# Shaping a minibinder against a RelE/StbE family toxin

A tryptophan, with its broad indole ring, sits on the first strand of this target, a bacterial type II toxin-antitoxin mRNA interferase of the RelE/StbE family. Beside the strand, helices present leucines and alanines interspersed with glutamates.

Target sequence: MQIDWTEQALGDLAEIEHYIEQERPAAAQRVAAHLVSSVEHVAEFPQLGRRGRRPGTRNLIIPPYVISYRVRSRRLEILSIWHGRRRRQVAT

Starting minibinder, 83 residues: MVRADIERLIEMVRELFTNSSPEYVSRLRAVAQEAARRASGPAREVFHKVFKFLGVIKYLSESTIQSRIRFLLRELRKLLAAQ

Structure prediction before any mutation:
Amino acid sequence: MQIDWTEQALGDLAEIEHYIEQERPAAAQRVAAHLVSSVEHVAEFPQLGRRGRRPGTRNLIIPPYVISYRVRSRRLEILSIWHGRRRRQVAT
Amino acid sequence: MVRADIERLIEMVRELFTNSSPEYVSRLRAVAQEAARRASGPAREVFHKVFKFLGVIKYLSESTIQSRIRFLLRELRKLLAAQ
């Protein structure tokens, strides 16, 4: 399945990596690589995530992060990545 | 001025197909950031897309990178045609 990263999701990945890199560069690399590989795994098994709040969306929980995605016309669209303990209050 | 930034970014983003060295990526990222700072509206949005992609390019699969380069070139060319 083709993976399409939205601008929001790429920005989220970049922000997560940058935030960790300030103090722990090696950990930032591991986290970024792990999130990307998790997206690739979902492309093989799209039902791995739990149904999201909006219809057609799913959330894969990779603690402490949540990857939000949807499947459209044989494409996996990555919508956002957020920190379950830090960014939950900005979600509606 | 915006036209010149668009043309420069098209050439530099195209080079990513054959040159993704960290030094080149860092230089292109700075060029995209400066272009976005000078621009507004749709041009700023596209330049910012280039900037964000380059911040995480080293973590992405080759197929994702190539797909994104093609997408960004298409966006930049649409911008140029609108000038």
């Amino acid at each position: 399945m083709q993976i399409d990263w939205t601008e929001q999701a790429l920005g989220d990945l970049a922000e997560i990596e940058h935030y960790i890199e300030q103090e722990r560069p090696a950990a930032a690399q591991r986290v970024a690589a792990h999130l990307v590989s998790s997206v690739e795994h979902v492309a093989e098994f799209p039902q791995l995530g739990r149904r999201g709040r909006r219809p057609g969306t799913r959330n894969l929980i990779i603690p402490p992060y949540v990857i939000s995605y949807r499947v459209r016309s044989r494409r996996l669209e990555i919508l956002s990545i957020w920190h379950g303990r830090r960014r939950r209050q900005v979600a509606t | 001025m915006v036209r010149a930034d668009i043309e420069r970014l098209i050439e530099m983003v195209r080079e990513l197909f054959t040159n993704s060295s960290p030094e080149y990526v860092s230089r292109l990222r700075a060029v995209a950031q400066e272009a976005a700072r000078r621009a507004s509206g749709p041009a700023r949005e596209v330049f910012h897309k280039v900037f964000k992609f380059l911040g995480v390019i080293k973590y992405l699969s080759e197929s994702t990178i190539q797909s994104r380069i093609r997408f960004l070139l298409r966006e930049l060319r649409k911008l140029l045609a609108a000038q």

The binder meets this surface with helix 3, helix 4 and the loop between them. All structures, and the direction of every change in binding, are computational predictions that no measurement has confirmed. Each mutant is made from and compared with the reference, the best design so far. Substitutions are always in the binder.

## Around target E7

K49->A shortens a helix 3 lysine that rests against target E7. Predicted binding is about the same, and the lysine stays. Alanine hardly reaches E7, suggesting that the original contact contributes little.

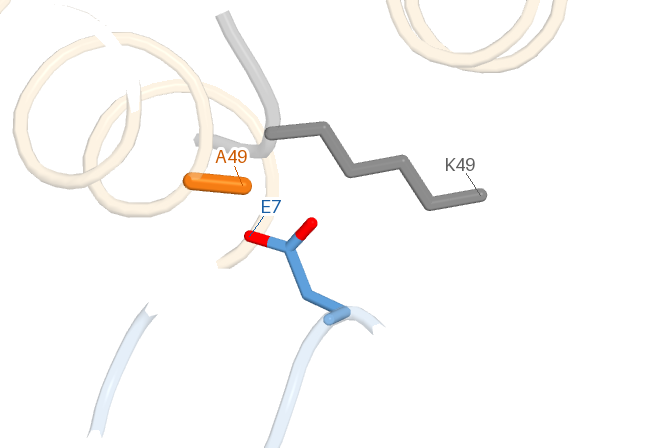
K49->A beside target E7, with the old side chain gray, the new one orange and the target residue blue. Only one of the repeated predictions is pictured each time, with dashes for its possible hydrogen bonds; a bond that most other predictions lack is treated as absent in the text.

T64->L and R68->F come together in helix 4. T64 grazes target W5, while R68 hydrogen-bonds to the W5 backbone, forms a salt bridge with target E7 and touches target L10. The pair is computed to be unfavorable and is dropped. L64 lies against W5 and binder F53 gains contacts, but F68 only brushes L10. The added packing may not repay the lost polar bonds.

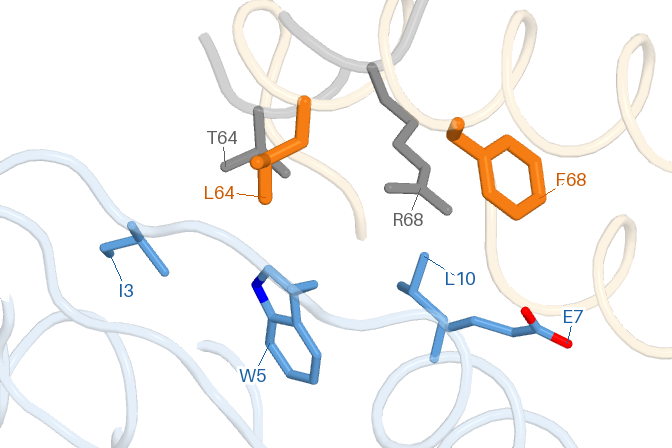
T64->L and R68->F with target I3, W5, E7 and L10.

R68->Q alone replaces the same arginine, the partner of target W5, E7 and L10. This mutant is expected to be a stronger binder and becomes the reference. Glutamine keeps the L10 contact, which binder T64 now shares. The salt bridge appears dispensable, and a smaller polar side chain may fit better.

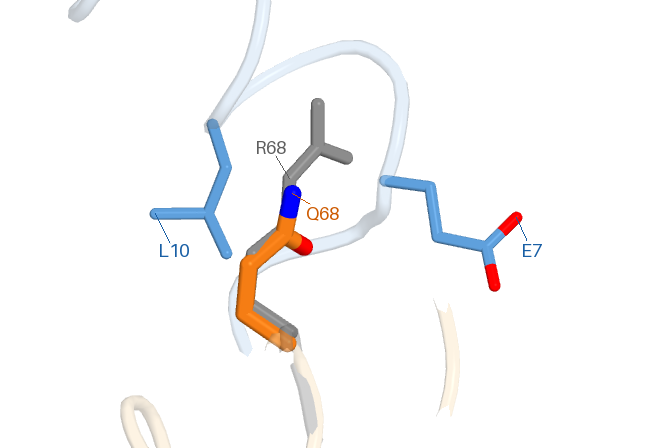
R68->Q with target E7 and L10, the old binder superimposed on the new pose.

## Helix 3 against the target helices

K52->A removes a lysine that, in this reference, forms a salt bridge with target E15 and leans on target H18. The substitution is predicted to diminish binding sharply and is discarded. Alanine scarcely meets target A14, and binder T64 leaves target L10. A methyl group is probably too short here.

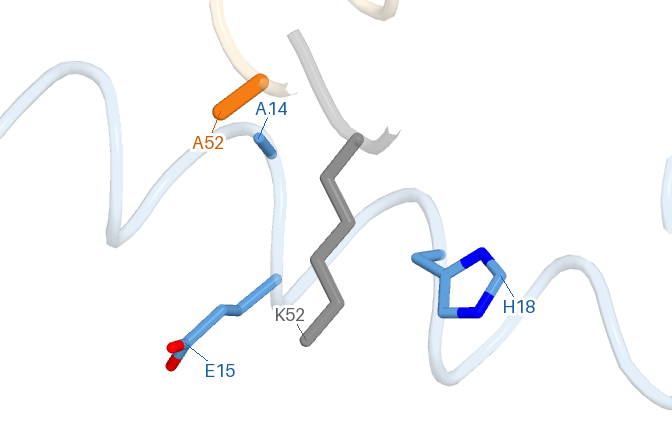
K52->A with target A14, E15 and H18.

K58->R exchanges a lysine that skims target Q29. The score is essentially unchanged, so the reference stands. Arginine settles against Q29, binder R29 pairs with target E17, and binder Y59 reaches target V36, yet these extra contacts bring no evident benefit.

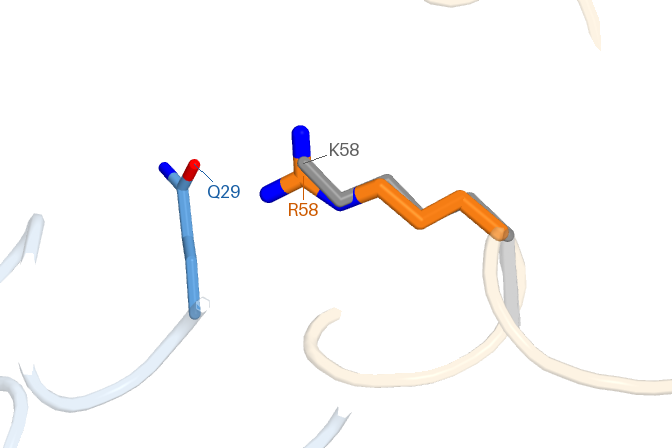
K58->R beside target Q29.

F51->W and F71->N replace phenylalanines that touch target H18 from helix 3 and target E7 from helix 4, respectively. The mutant is superior by the score, and both substitutions are carried forward. W51 remains on H18, N71 has no steady partner, and contacts elsewhere are both gained and lost. These changes do not explain the improvement, and neither substitution can be credited alone.

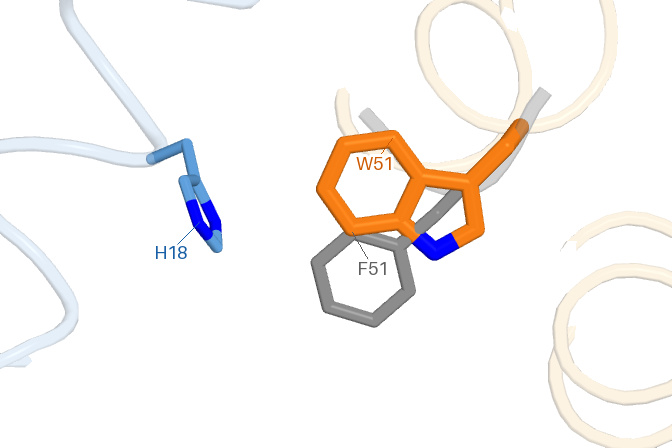
F51->W beside target H18.

V56->M lengthens a valine nestled against target L13, A14 and E17. It is computed to be strongly unfavorable, and valine stays. Methionine retains L13 and A14, but the binder shifts, drawing its W51 off target H18 and its K52 toward target E7. The space probably suits a compact side chain.

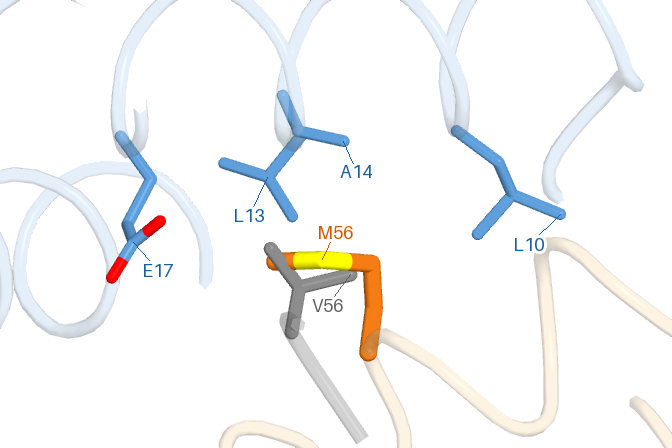
V56->M with target L10, L13, A14 and E17.

Y59->M replaces a ring that lies across target Q29, A32 and A33. Expected to be a much weaker binder, this mutant is set aside. Methionine loses A33, and a new hydrogen bond from binder K58 to Q29 does not compensate. A flexible chain likely covers these small alanines less well than a flat ring.

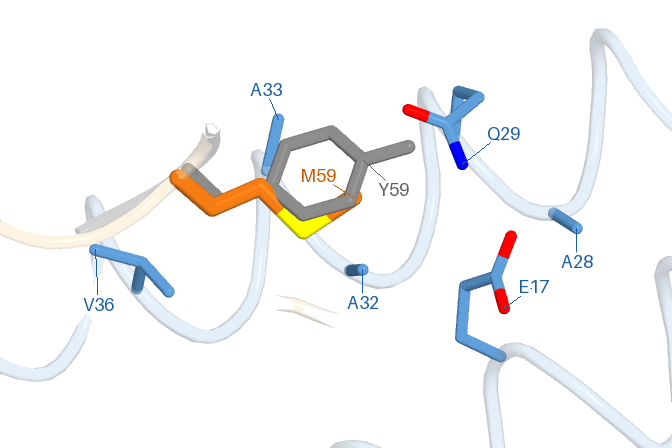
Y59->M with target E17, A28, Q29, A32, A33 and V36.

## The loop and its neighbors

Y59->F removes the hydroxyl from that ring, while L60->H replaces a loop leucine touching target L10. Together they are predicted to diminish binding, and neither is kept. In a shifted pose, F59 meets target E17, Q29 and A32, and H60 meets target W5 and V36. The cost could lie in the missing hydroxyl or in placing polar histidine among nonpolar groups.

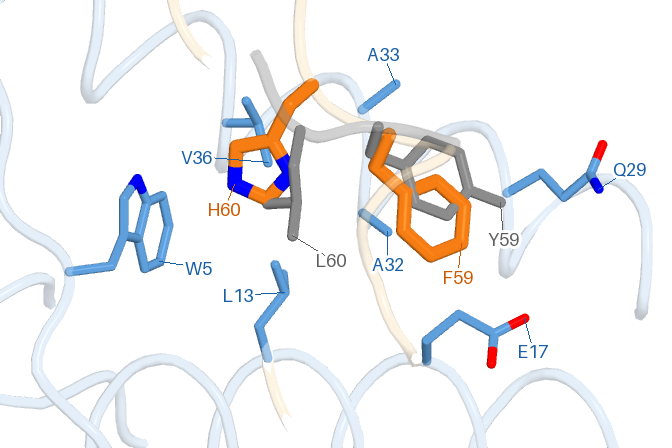
Y59->F and L60->H with target W5, L13, E17, Q29, A32, A33 and V36.

L60->Q changes only the leucine on target L10. The result is far inferior by the score, leaving the reference unchanged. Glutamine makes only glancing contact with target W5, L10 and L13, and binder T64 loses W5. An amide seems poorly suited to this hydrophobic patch.

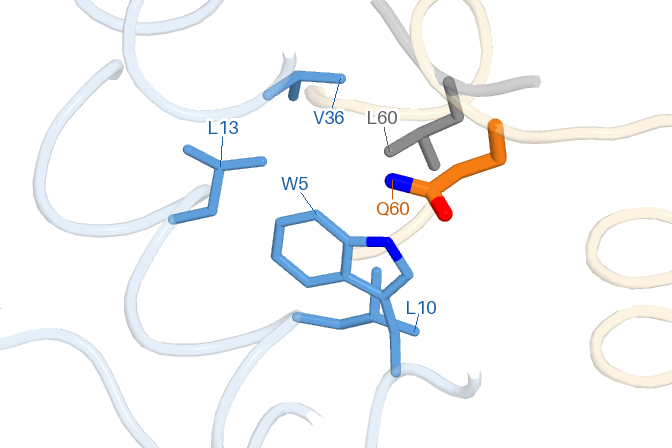
L60->Q with target W5, L10, L13 and V36.

L60->M swaps the same leucine on target L10 for an unbranched, nonpolar chain. This is predicted to boost binding and gives the new reference. Methionine lies against target W5, and the pose shifts: binder W51 leaves target H18, while binder K49 and K52 move toward target D4, T6 and E7. Methionine's flexibility may let it fit the indole while keeping the patch hydrophobic.

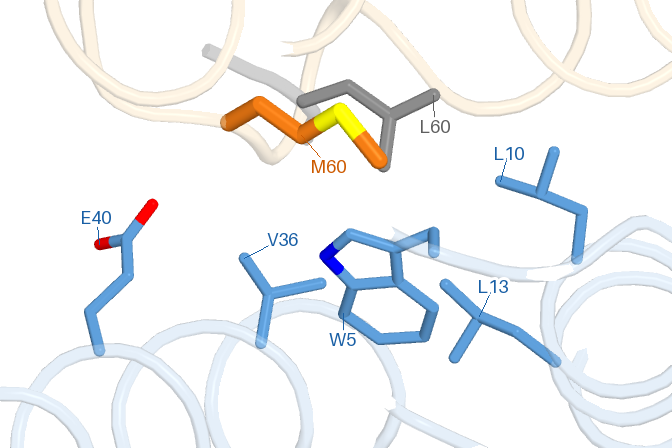
L60->M with target W5, L10, L13, V36 and E40.

## The middle of helix 3

K52->R and V56->I enlarge two side chains. K52 now touches target G11 and forms a salt bridge with target E7, while V56 sits on target L13 and A14. The mutant is inferior by the score and is not retained. R52 and I56 both reach target L10, giving up E7 and A14 respectively. Extra bulk at either position may disturb the fit.

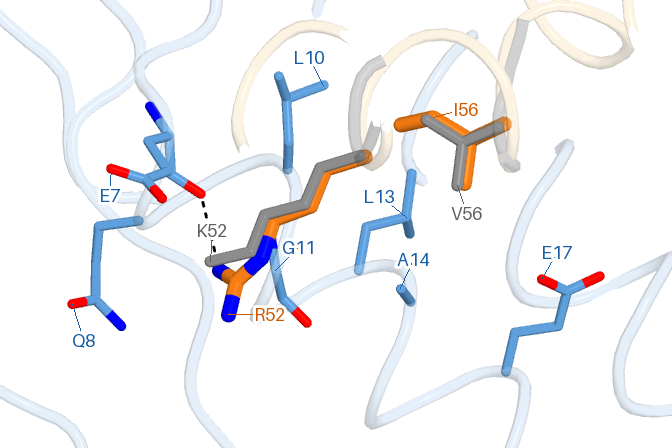
K52->R and V56->I with target E7, Q8, L10, G11, L13, A14 and E17.

V56->D and Y59->F alter the valine on target L13 and A14 and the tyrosine, which now hydrogen-bonds to target E17 and covers target Q29, A32, A33 and V36. The pair is computed to be highly unfavorable and is dropped. No reliable pose emerges, so new contacts cannot be assigned. Burying an aspartate near E17 is a plausible cause, although the lost hydroxyl may also matter.

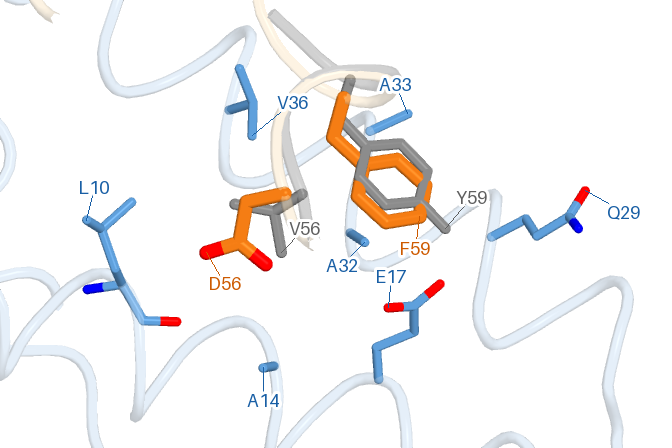
V56->D and Y59->F overlaid on the reference pose, with target L10, A14, E17, Q29, A32, A33 and V36.

## Along the target's first strand

K49->H replaces a lysine that now forms a salt bridge with target D4 and touches target T6 and E7. The mutant is expected to be a stronger binder and takes over as the reference. Histidine gives up D4, keeps the packing and hydrogen-bonds to the backbone of target W5 and E7. Its ring can both donate and accept hydrogen bonds, which probably suits this stretch of main chain.

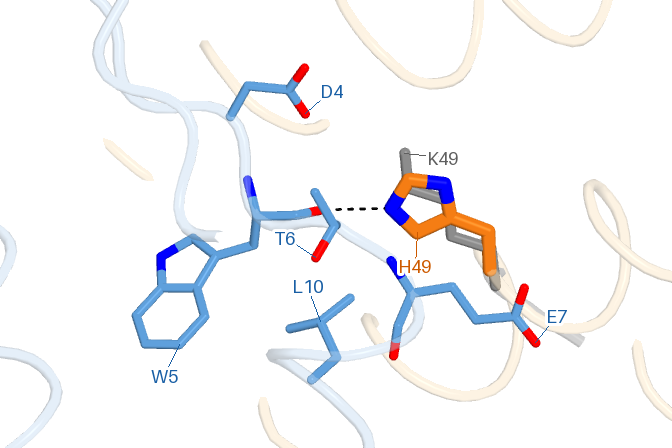
K49->H with target D4, W5, T6, E7 and L10.

S67->L replaces a helix 4 serine that hydrogen-bonds to the backbone of target I3. It is predicted to diminish binding greatly, so serine stays. Leucine touches target Q2 but its side chain cannot make that bond, and binder H49 loses its bond to target E7. Bulk here may loosen the fit along the strand.

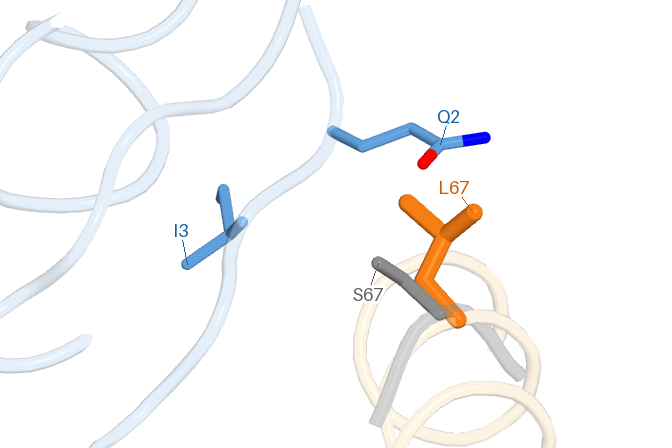
S67->L with target Q2 and I3.

E45->S and K52->Q remove opposite charges from helix 3. E45 only grazes target E7, whereas K52 pairs with it and contacts target L10 and G11. The combination is computed to be roughly neutral and is not adopted. S45 remains marginal, Q52 keeps L10, and binder H48 hydrogen-bonds to E7, perhaps offsetting the lost salt bridge.

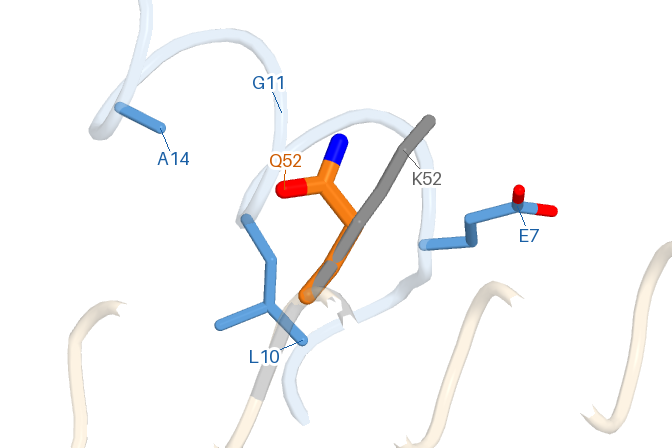
K52->Q with target E7, L10, G11 and A14.

M60->L restores leucine in place of the methionine on target W5. By the score this mutant is far inferior, and methionine remains. Leucine touches target W5 and V36, but binder H49 loses its backbone hydrogen bonds and its contact with target T6. The loop residue may therefore help position the histidine.

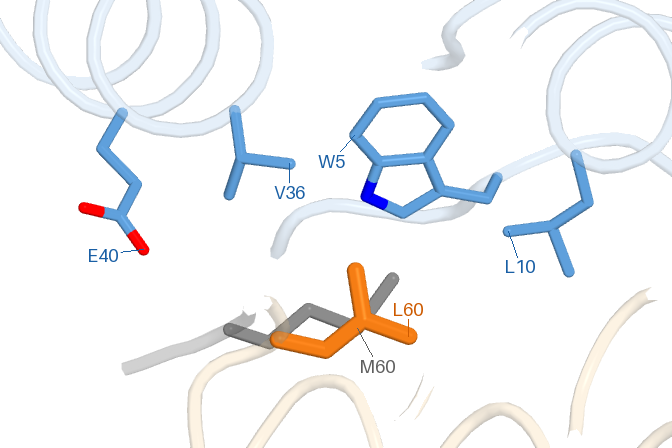
M60->L with target W5, L10, V36 and E40.

H49->S shortens the histidine that bonds to the backbone of target W5 and E7 and rests on target T6. A much weaker binder is expected, and histidine is retained. Serine only brushes target E7 and L10, although binder F53 gains contact with L10. A hydroxyl on so short a side chain apparently cannot reach the backbone.

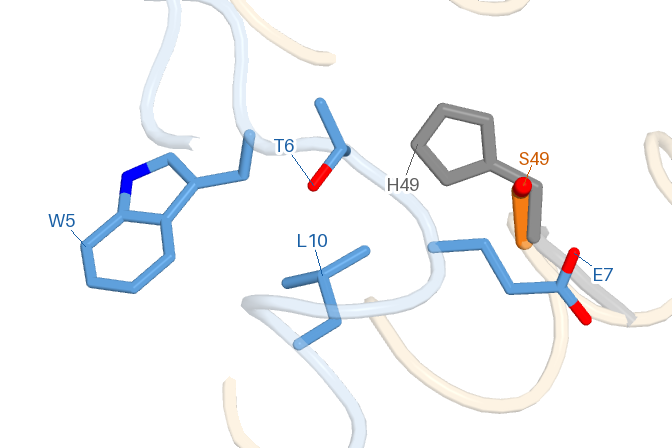
H49->S with target W5, T6, E7 and L10.

## The whole interface

The best design carries K49->H, F51->W, L60->M, R68->Q and F71->N. It is far superior to the start by the score, and its interface is predicted with confidence.

Final sequence: MVRADIERLIEMVRELFTNSSPEYVSRLRAVAQEAARRASGPAREVFHHVWKFLGVIKYMSESTIQSQIRNLLRELRKLLAAQ

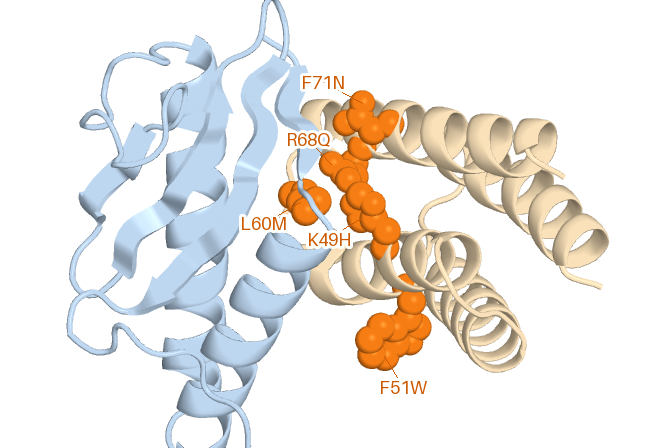
The final complex, with the target pale blue, the binder pale orange and side chains that differ from the start as orange spheres.

The predictions favor a binder that lines the target's first strand with polar side chains able to hydrogen-bond to its backbone. Binder H49 and Q68 engage target W5, while binder S67 and, in the final pose, N71 engage target I3. Beside them, the favored packing comes from flexible M60 on target W5, compact V56 on target L13 and A14, and aromatic Y59 across target A32, A33 and V36, with its hydroxyl on target E17. Binder S61 and T64 also hydrogen-bond to target E40, though their contributions are not isolated. Position 52 appears to need a long polar side chain, but not necessarily a charge.

The computed results argue against extra bulk or negative charge at binder position 56, loss of the ring at 59, leucine or polar residues at 60, leucine at 67, and truncation of H49 or K52.